Binder design notes on P53 and DNA damage-regulated protein 1: seventeen trials at a mixed greasy and charged site

The chemical problem here is a surface that asks for two things at once. The target is P53 and DNA damage-regulated protein 1 from Apocrita, and the site combines strands rich in greasy side chains with helices that carry both acids and bases. A binder has to cover the greasy part, line up with exposed strand backbone, and avoid placing like charges together. The binder is an 81-residue miniprotein. Everything below, structures and outcomes alike, was computed; nothing was measured in an assay.

Target: MTTMDEHKEMLNYLSKIEEKGVEILTDRQEVVALDKRRNDDRVGMRALQKQKGDKTWITVGPLLLKMNSKAAEDLLKEDQKQCDIEINKIRSDLKVKVNELRDMEHNPPVPGLMLKPMSQQEMAAMNQVLGKSL

Starting binder: SDLDEDFDYIEDLESLPVLPISEVEEIVRELQEGADAVVIPGLLEDGKLYLNIIRIKDGEEEHVPVRLKRIPPPRVVHVNQ

This is the structural model for those sequences.
Amino acid sequence: MTTMDEHKEMLNYLSKIEEKGVEILTDRQEVVALDKRRNDDRVGMRALQKQKGDKTWITVGPLLLKMNSKAAEDLLKEDQKQCDIEINKIRSDLKVKVNELRDMEHNPPVPGLMLKPMSQQEMAAMNQVLGKSL
Amino acid sequence: SDLDEDFDYIEDLESLPVLPISEVEEIVRELQEGADAVVIPGLLEDGKLYLNIIRIKDGEEEHVPVRLKRIPPPRVVHVNQ
Repeated sequence: MTTMDEHKEMLNYLSKIEEKGVEILTDRQEVVALDKRRNDDRVGMRALQKQKGDKTWITVGPLLLKMNSKAAEDLLKEDQKQCDIEINKIRSDLKVKVNELRDMEHNPPVPGLMLKPMSQQEMAAMNQVLGKSL
Repeated sequence: SDLDEDFDYIEDLESLPVLPISEVEEIVRELQEGADAVVIPGLLEDGKLYLNIIRIKDGEEEHVPVRLKRIPPPRVVHVNQ
């Protein structure tokens, strides 16, 4: 293997490290968004429980729909449930991705050039801020 | 009430097309421009949203029933929010 080939191999490795890191960060941002959506669903359900009348208006993206209040509540409840499922799936996948990143950081293609891996405490602290606060 | 009669197609719901919200948005935009359309929403027992889109085209009533799988965030419209 020539010195040029070692340089290209290291650049490819660093690119893959960066890609994995972006993927992890994006997934964490998705969990934050889903948690907010889940909370908004609960707020909407409480509003429907306080509302008098059989009908209500719901927006679904660009659509403005008139629905029975009971149906609207069930729609929000199911959306909340789906958010829970998605959050759990992403968090489970994140554990795998974080371990994969750690493994990649410990196996550079050129000995003597090692990235400093994130410690277990650093990962746990980040996950608590992002994963539980959601 | 009006949900039951307007969703006579419920028994074949798994055969309905599932559209992304962007295509539903385009259909609704065309309906609003045409002024001869009604969108009647409903839910299955699993909470998934169904739309029966009824429009008048060339003097004839056309029904376009569709399913929505993963919707954008649903939001209750509050008069004061």

In the starting model, the binder's I21 and V28 sat on the target's L63, L43 reached M67, A71, D74 and L75, and L49 covered V60 and L65. Near the binder's end, R75 paired with D40 and D41, while V77 lay on W57 and shared backbone hydrogen bonds with it. Each trial changed the working design, meaning the best one so far.

1. Under H to I at position 78, in the binder's last strand, predicted affinity for the target went up by a large margin. H78 had only grazed the target's A47, whereas I78 packed against it. A greasy side chain probably suits alanine better than a polar histidine does. Further away, the binder's L3 also settled on K55, K66 and M67, while P41 and L43 gave up some contacts. The mutation was carried forward.

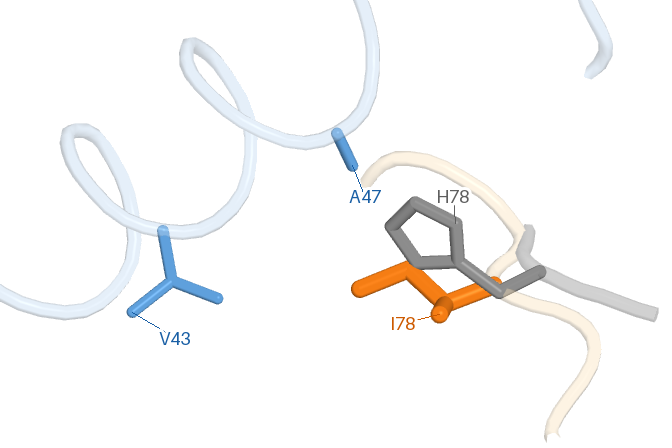
Close-up of H to I at position 78, with the old side chain gray, the new one orange, and target residues V43 and A47 blue. The close-ups each come from a single predicted structure, whose polar contacts are dashed; a bond that most other predictions lack is treated as absent in the text.

2. Introducing E to I at position 62, in strand 3, lowered the binder's predicted affinity for the target. Neither side chain had a steady contact with the target, so nothing local explains the result. The modelled changes were elsewhere: L3 lost K55, K66 and M67, while P41 and L43 picked up L65, A71 and L75. The working design kept E62.

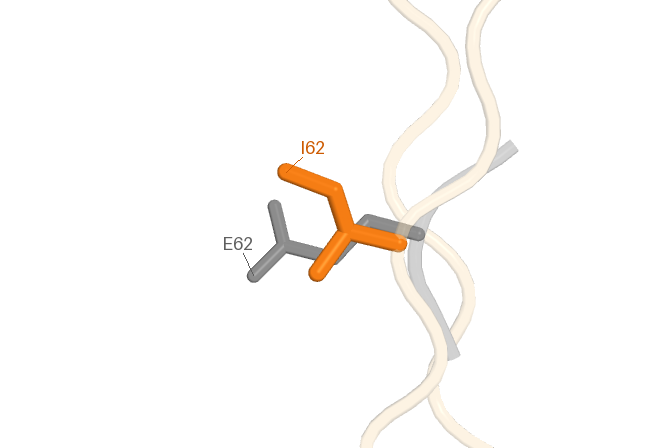
Close-up of E to I at position 62, with the old binder laid onto the new pose and no target residue close enough to be drawn.

3. Against the working design, L to V at position 3, in helix 1, was predicted to win on binding. Both side chains packed on the target's K55, K66, M67 and N68, so the smaller one gave up none of these neighbors. The model also gained a hydrogen bond from the backbone of V3 to N68, which may account for the improvement. V3 joined the working design.

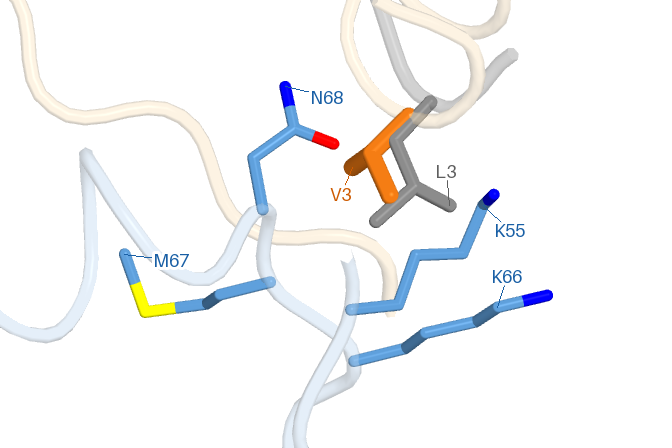
Close-up of L to V at position 3, with target residues K55, K66, M67 and N68.

4. Under P to I at position 74, R to G at 75 and V to P at 79, all in strand 4, predicted affinity for the target went down. I74 kept L75, L76 and D79 but lost I58. G75 kept its backbone pairing with T59 but had no side chain to hold the salt bridge R75 had made with D40. P79 only brushed Q51, where V79 had touched nothing steadily. V3 also lost K55, K66 and M67. The missing charge pair is a plausible reason, but the three mutations came together and can't be separated. None was kept.

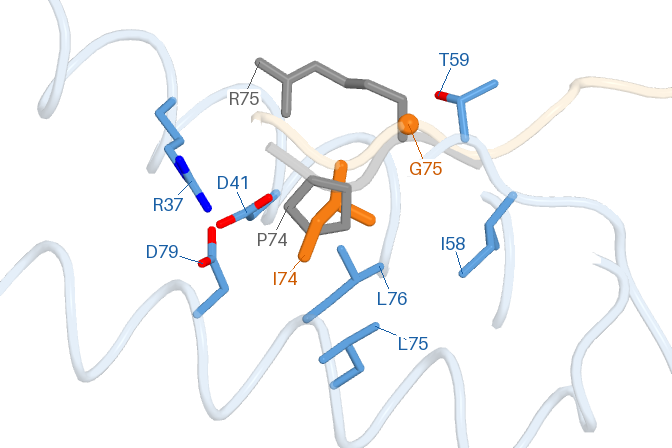
Close-up of P to I at position 74 and R to G at position 75, with target residues R37, D41, I58, T59, L75, L76 and D79.

5. Introducing P to M at position 73, in the loop before strand 4, lowered the binder's predicted affinity for the target by a large margin. Both side chains packed on the target's R37, so the local contact doesn't explain the size of the drop. V3 lost its backbone hydrogen bond and its packing on N68, while L49 gained V60. One possibility is that flexible methionine holds this loop less firmly than rigid proline. P73 stayed.

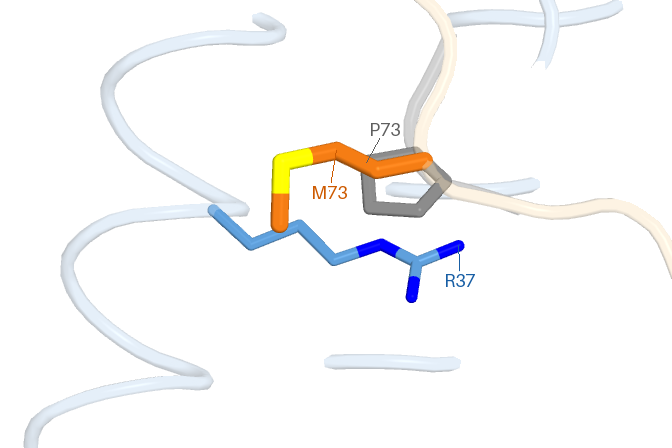
Close-up of P to M at position 73, with target residue R37.

6. Against the working design, V to M at position 24 (helix 2), G to W at 42 (strand 1) and V to I at 77 (strand 4) were together predicted to lose heavily on binding. M24 kept L63 and added P62, and I77 kept W57 and added T59. W42 covered L65 and M67, but the backbone pairing G42 had made with K66 was gone. V3 lost three neighbors too, although R70 gained a salt bridge with D79. The bulk of tryptophan may have disturbed the strand pairing, but the trial doesn't isolate it. All three mutations were dropped.

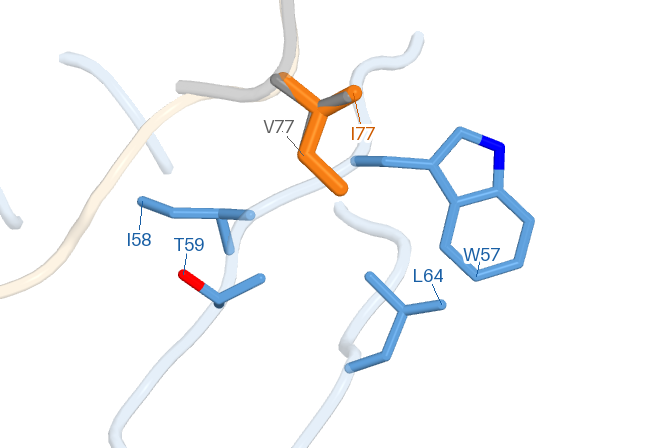
Close-up of V to I at position 77, with target residues W57, I58, T59 and L64.

7. Under L to N at position 49 (strand 2), P to M at 72 (loop) and V to L at 76 (strand 4), predicted affinity for the target went down sharply. In the working design, L49 lay loosely near V60, L65 and M67, P72 packed on V60 and G61, and V76 packed on G44. The triple mutant gave no pose reliable enough to read new contacts from. Polar asparagine is a poor match for the greasy patch around position 49, which may have contributed. The working design was unchanged.

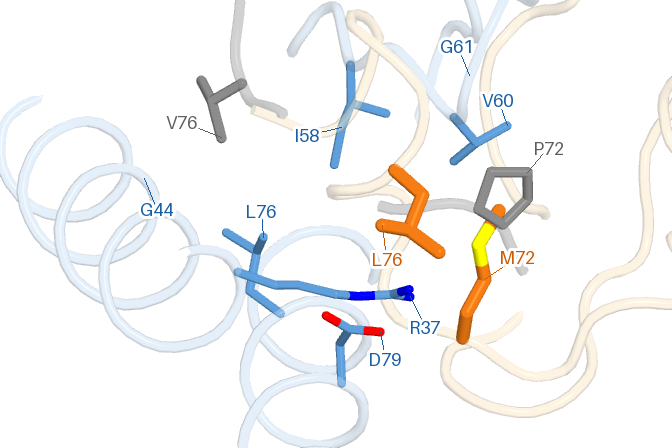
Close-up of V to L at position 76 and P to M at position 72, with the variant laid onto the earlier design's pose and target residues R37, G44, I58, V60, G61, L76 and D79.

8. Introducing E to A at position 25, in helix 2, lowered the binder's predicted affinity for the target by a large margin. E25 packed on the target's P62, and so did A25, so the contact at this position offers no explanation. Elsewhere, V3 lost K55, K66 and M67 while P41 and L43 gained neighbors. Why the predicted loss was so large remains unclear. E25 was retained.

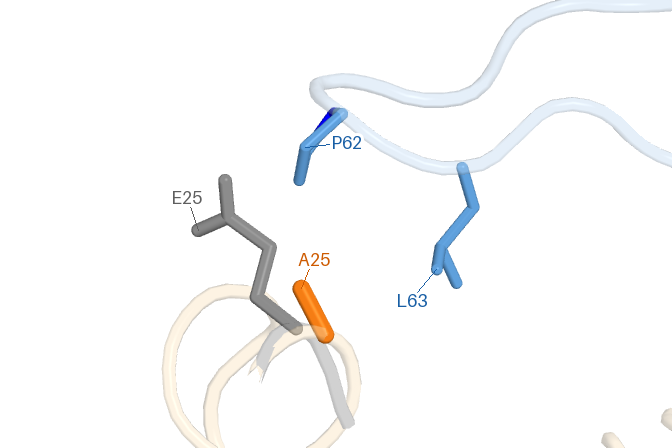
Close-up of E to A at position 25, with target residues P62 and L63.

9. Against the working design, I to F at position 40, in strand 1, was predicted to lose on binding by a wide margin. I40 had packed on L65 and paired backbone to backbone with K66. F40 had no steady contact with the target. The larger aromatic ring probably didn't fit where isoleucine had. New contacts from L49 to V60 and from R75 to D41 did not rescue the prediction. I40 stayed.

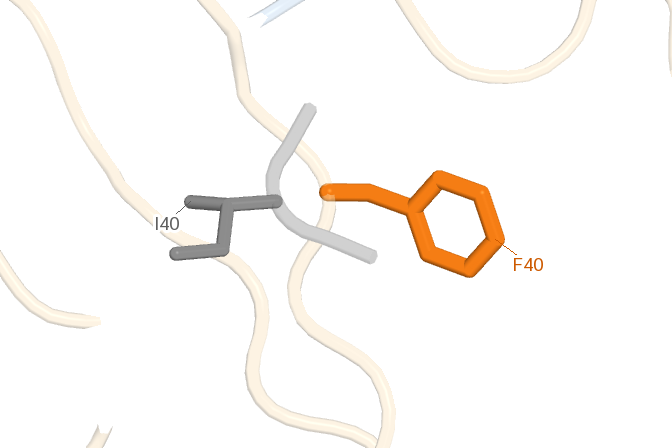
Close-up of I to F at position 40, with the old binder laid onto the new pose and no target residue close enough to be drawn.

10. Under P to E at position 41, L to N at 44 (both in strand 1) and V to M at 77 (strand 4), predicted affinity for the target went down. E41 had the opposite charge to K66 but came no closer to it than P41 had. N44 kept L75 and lost D74. M77 kept W57, with its backbone pairing, and added T59 and L64. V3 again lost K55, K66 and M67. Trading greasy leucine for polar asparagine beside L75 may have hurt, but the mutations were tested only as a set. None was carried forward.

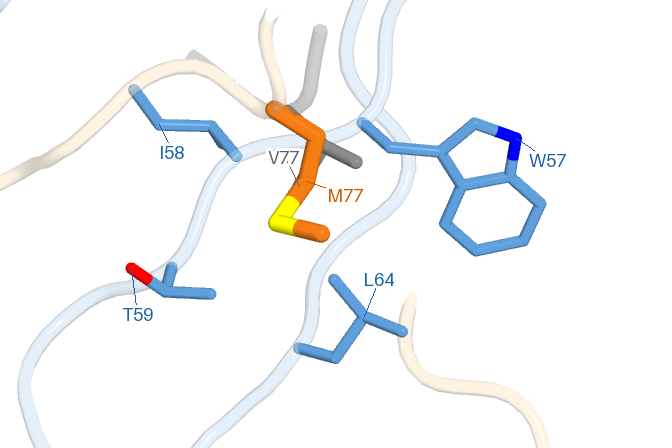
Close-up of V to M at position 77, with target residues W57, I58, T59 and L64.

11. Introducing D to Q at position 4 (helix 1), L to N at 51 (strand 2) and R to M at 75 (strand 4) lowered the binder's predicted affinity for the target by a large margin. Before the change, D4 hydrogen-bonded to N68, L51 packed on L65, and R75 made a salt bridge with D40 despite having K36 nearby. The new model was too uncertain to show what replaced these contacts. M75 cannot form a salt bridge, which is one likely cost among three mutations. The working design stood.

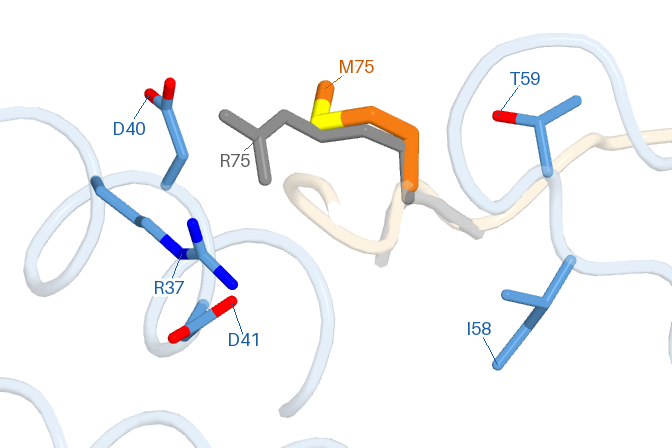
Close-up of R to M at position 75, with target residues R37, D40, D41, I58 and T59.

12. Against the working design, V to T at position 3 (helix 1), E to P at 25 (helix 2) and R to Y at 75 (strand 4) were together predicted to lose badly on binding. V3 had its four neighbors and a backbone hydrogen bond to N68, E25 had P62, and R75 had D40. Again, no trustworthy pose came back. Proline tends to disrupt helices, so position 25 is a reasonable suspect, though not an isolated one. All three mutations were dropped.

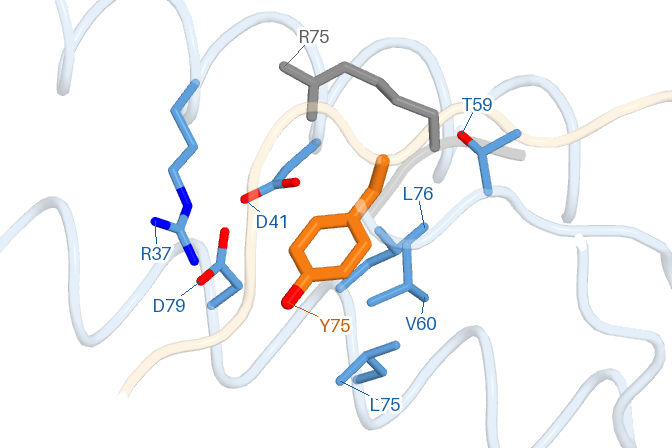
Close-up of R to Y at position 75, with target residues R37, D41, T59, V60, L75, L76 and D79.

13. Under V to P at position 77, in strand 4, predicted affinity for the target went down by a large margin. P77 still packed on W57, but the backbone hydrogen bonding between V77 and W57 disappeared. Proline lacks the backbone N-H that strands use for pairing, which is the likely reason. V3 also lost K55, K66 and M67. V77 was kept.

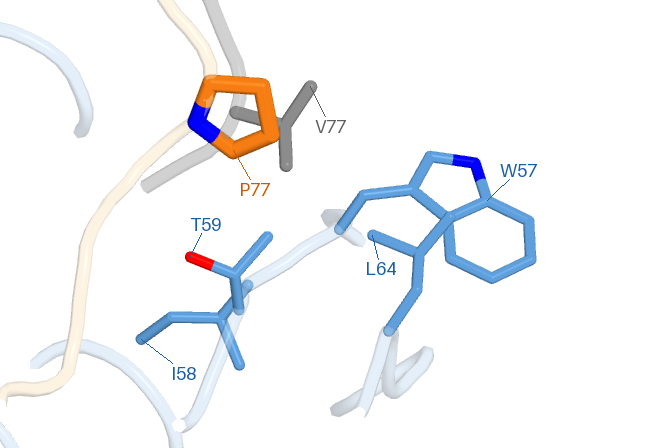
Close-up of V to P at position 77, with target residues W57, I58, T59 and L64.

14. Introducing S to H at position 1, in the loose start of the chain, kept the binder's predicted affinity for the target about the same. S1 had no steady contact, and H1 gained a hydrogen bond from its backbone to K55. One extra bond at a chain end, where the backbone is often mobile, may be worth little. The working design kept S1.

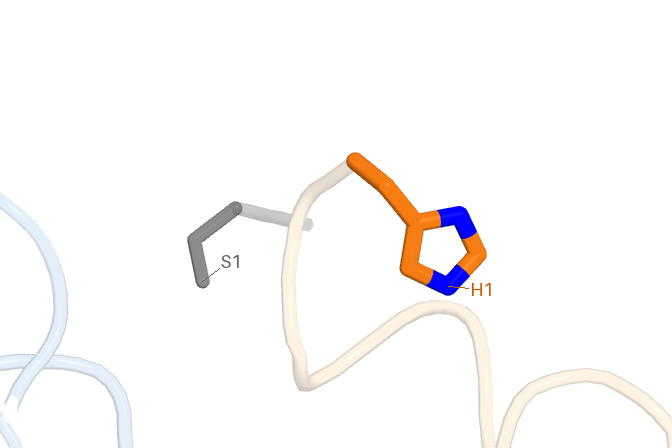
Close-up of S to H at position 1, with the old binder laid onto the new pose and no target residue close enough to be drawn.

15. Against the working design, I to L at position 78, in strand 4, was predicted to tie on binding. I78 packed on A47, while L78 touched A47 and Q51 only lightly. The two side chains are equally greasy and similar in size, which fits the near-even result. I78 stayed in place.

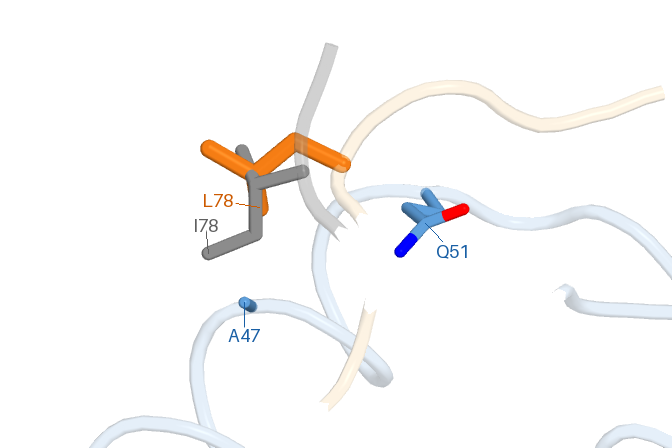
Close-up of I to L at position 78, with target residues A47 and Q51.

16. Under V to N at position 28 (helix 2), L to F at 44 (strand 1) and I to F at 78 (strand 4), predicted affinity for the target went up. F44 kept D74 and L75 and added A71 and E78. F78 left A47, packed on W57 and paired with its backbone. N28 sat more firmly on L63 than V28 had. The larger aromatic rings probably covered more greasy surface, but the trial cannot say which mutation mattered most. All three were carried forward.

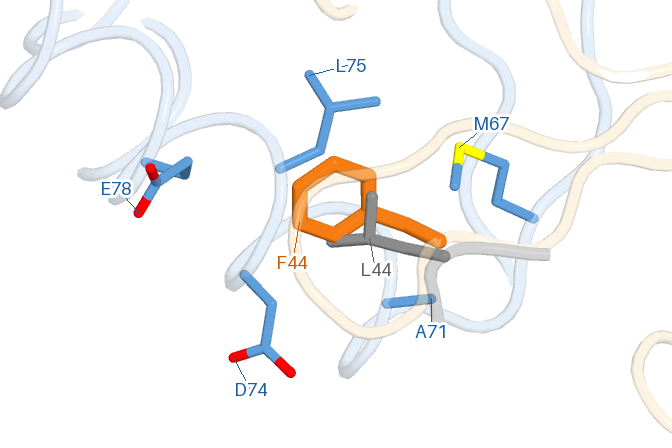
Close-up of L to F at position 44, with target residues M67, A71, D74, L75 and E78.

17. Introducing L to W at position 49, in strand 2, lowered the binder's predicted affinity for the target by a large margin. W49 kept V60, L65 and L75 and added M67. Meanwhile I21 lost P62, V39 lost L64, and I40 lost its backbone pairing with L64. Tryptophan was probably too bulky here, gaining one neighbor while its surroundings shifted. L49 was kept.

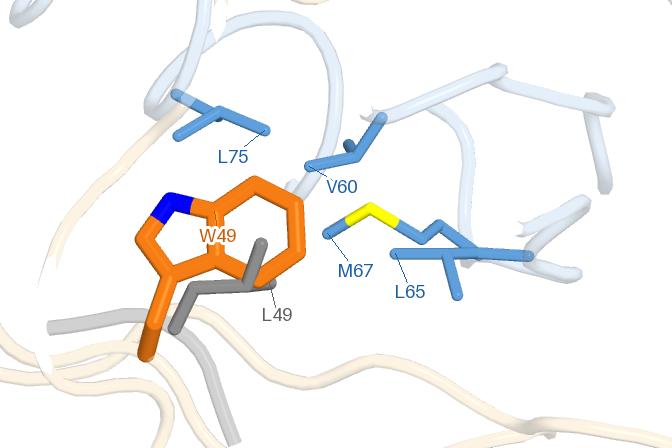
Close-up of L to W at position 49, with target residues V60, L65, M67 and L75.

The best design overall was therefore the one from trial 16, predicted to bind far better than the start. It differs by V3, N28, F44 and F78.

Final binder: SDVDEDFDYIEDLESLPVLPISEVEEINRELQEGADAVVIPGLFEDGKLYLNIIRIKDGEEEHVPVRLKRIPPPRVVFVNQ

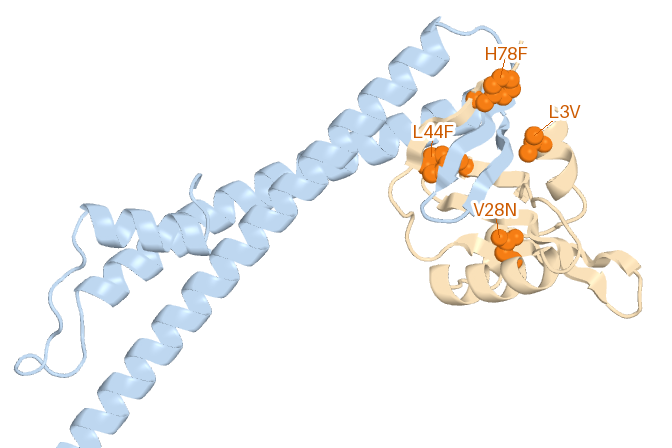
The whole final complex, with the target pale blue, the binder pale orange, and the side chains that differ from the start shown as orange spheres.

What does this target seem to want? At position 78 the predictions favor a greasy side chain: isoleucine far outranked histidine, leucine tied with isoleucine, and phenylalanine arrived in a winning set. Position 44 looks similar, with phenylalanine in that same set and asparagine in a losing one. Position 3 favors compact valine against K55, K66, M67 and N68.

The strand positions call for restraint. The predictions favor isoleucine at 40 and leucine at 49, and disfavor larger aromatics at both. Position 77 wants a residue that can pair with the backbone of W57, so avoid proline; isoleucine and methionine appeared there only in losing sets. Keep P73 near R37, and keep E25 even though its contact with P62 doesn't explain its value. R75 is best left facing D40, since glycine, methionine and tyrosine each came in losing sets, though none was tested alone. Finally, E62 is a reminder that a residue with no steady contact can still matter to the prediction.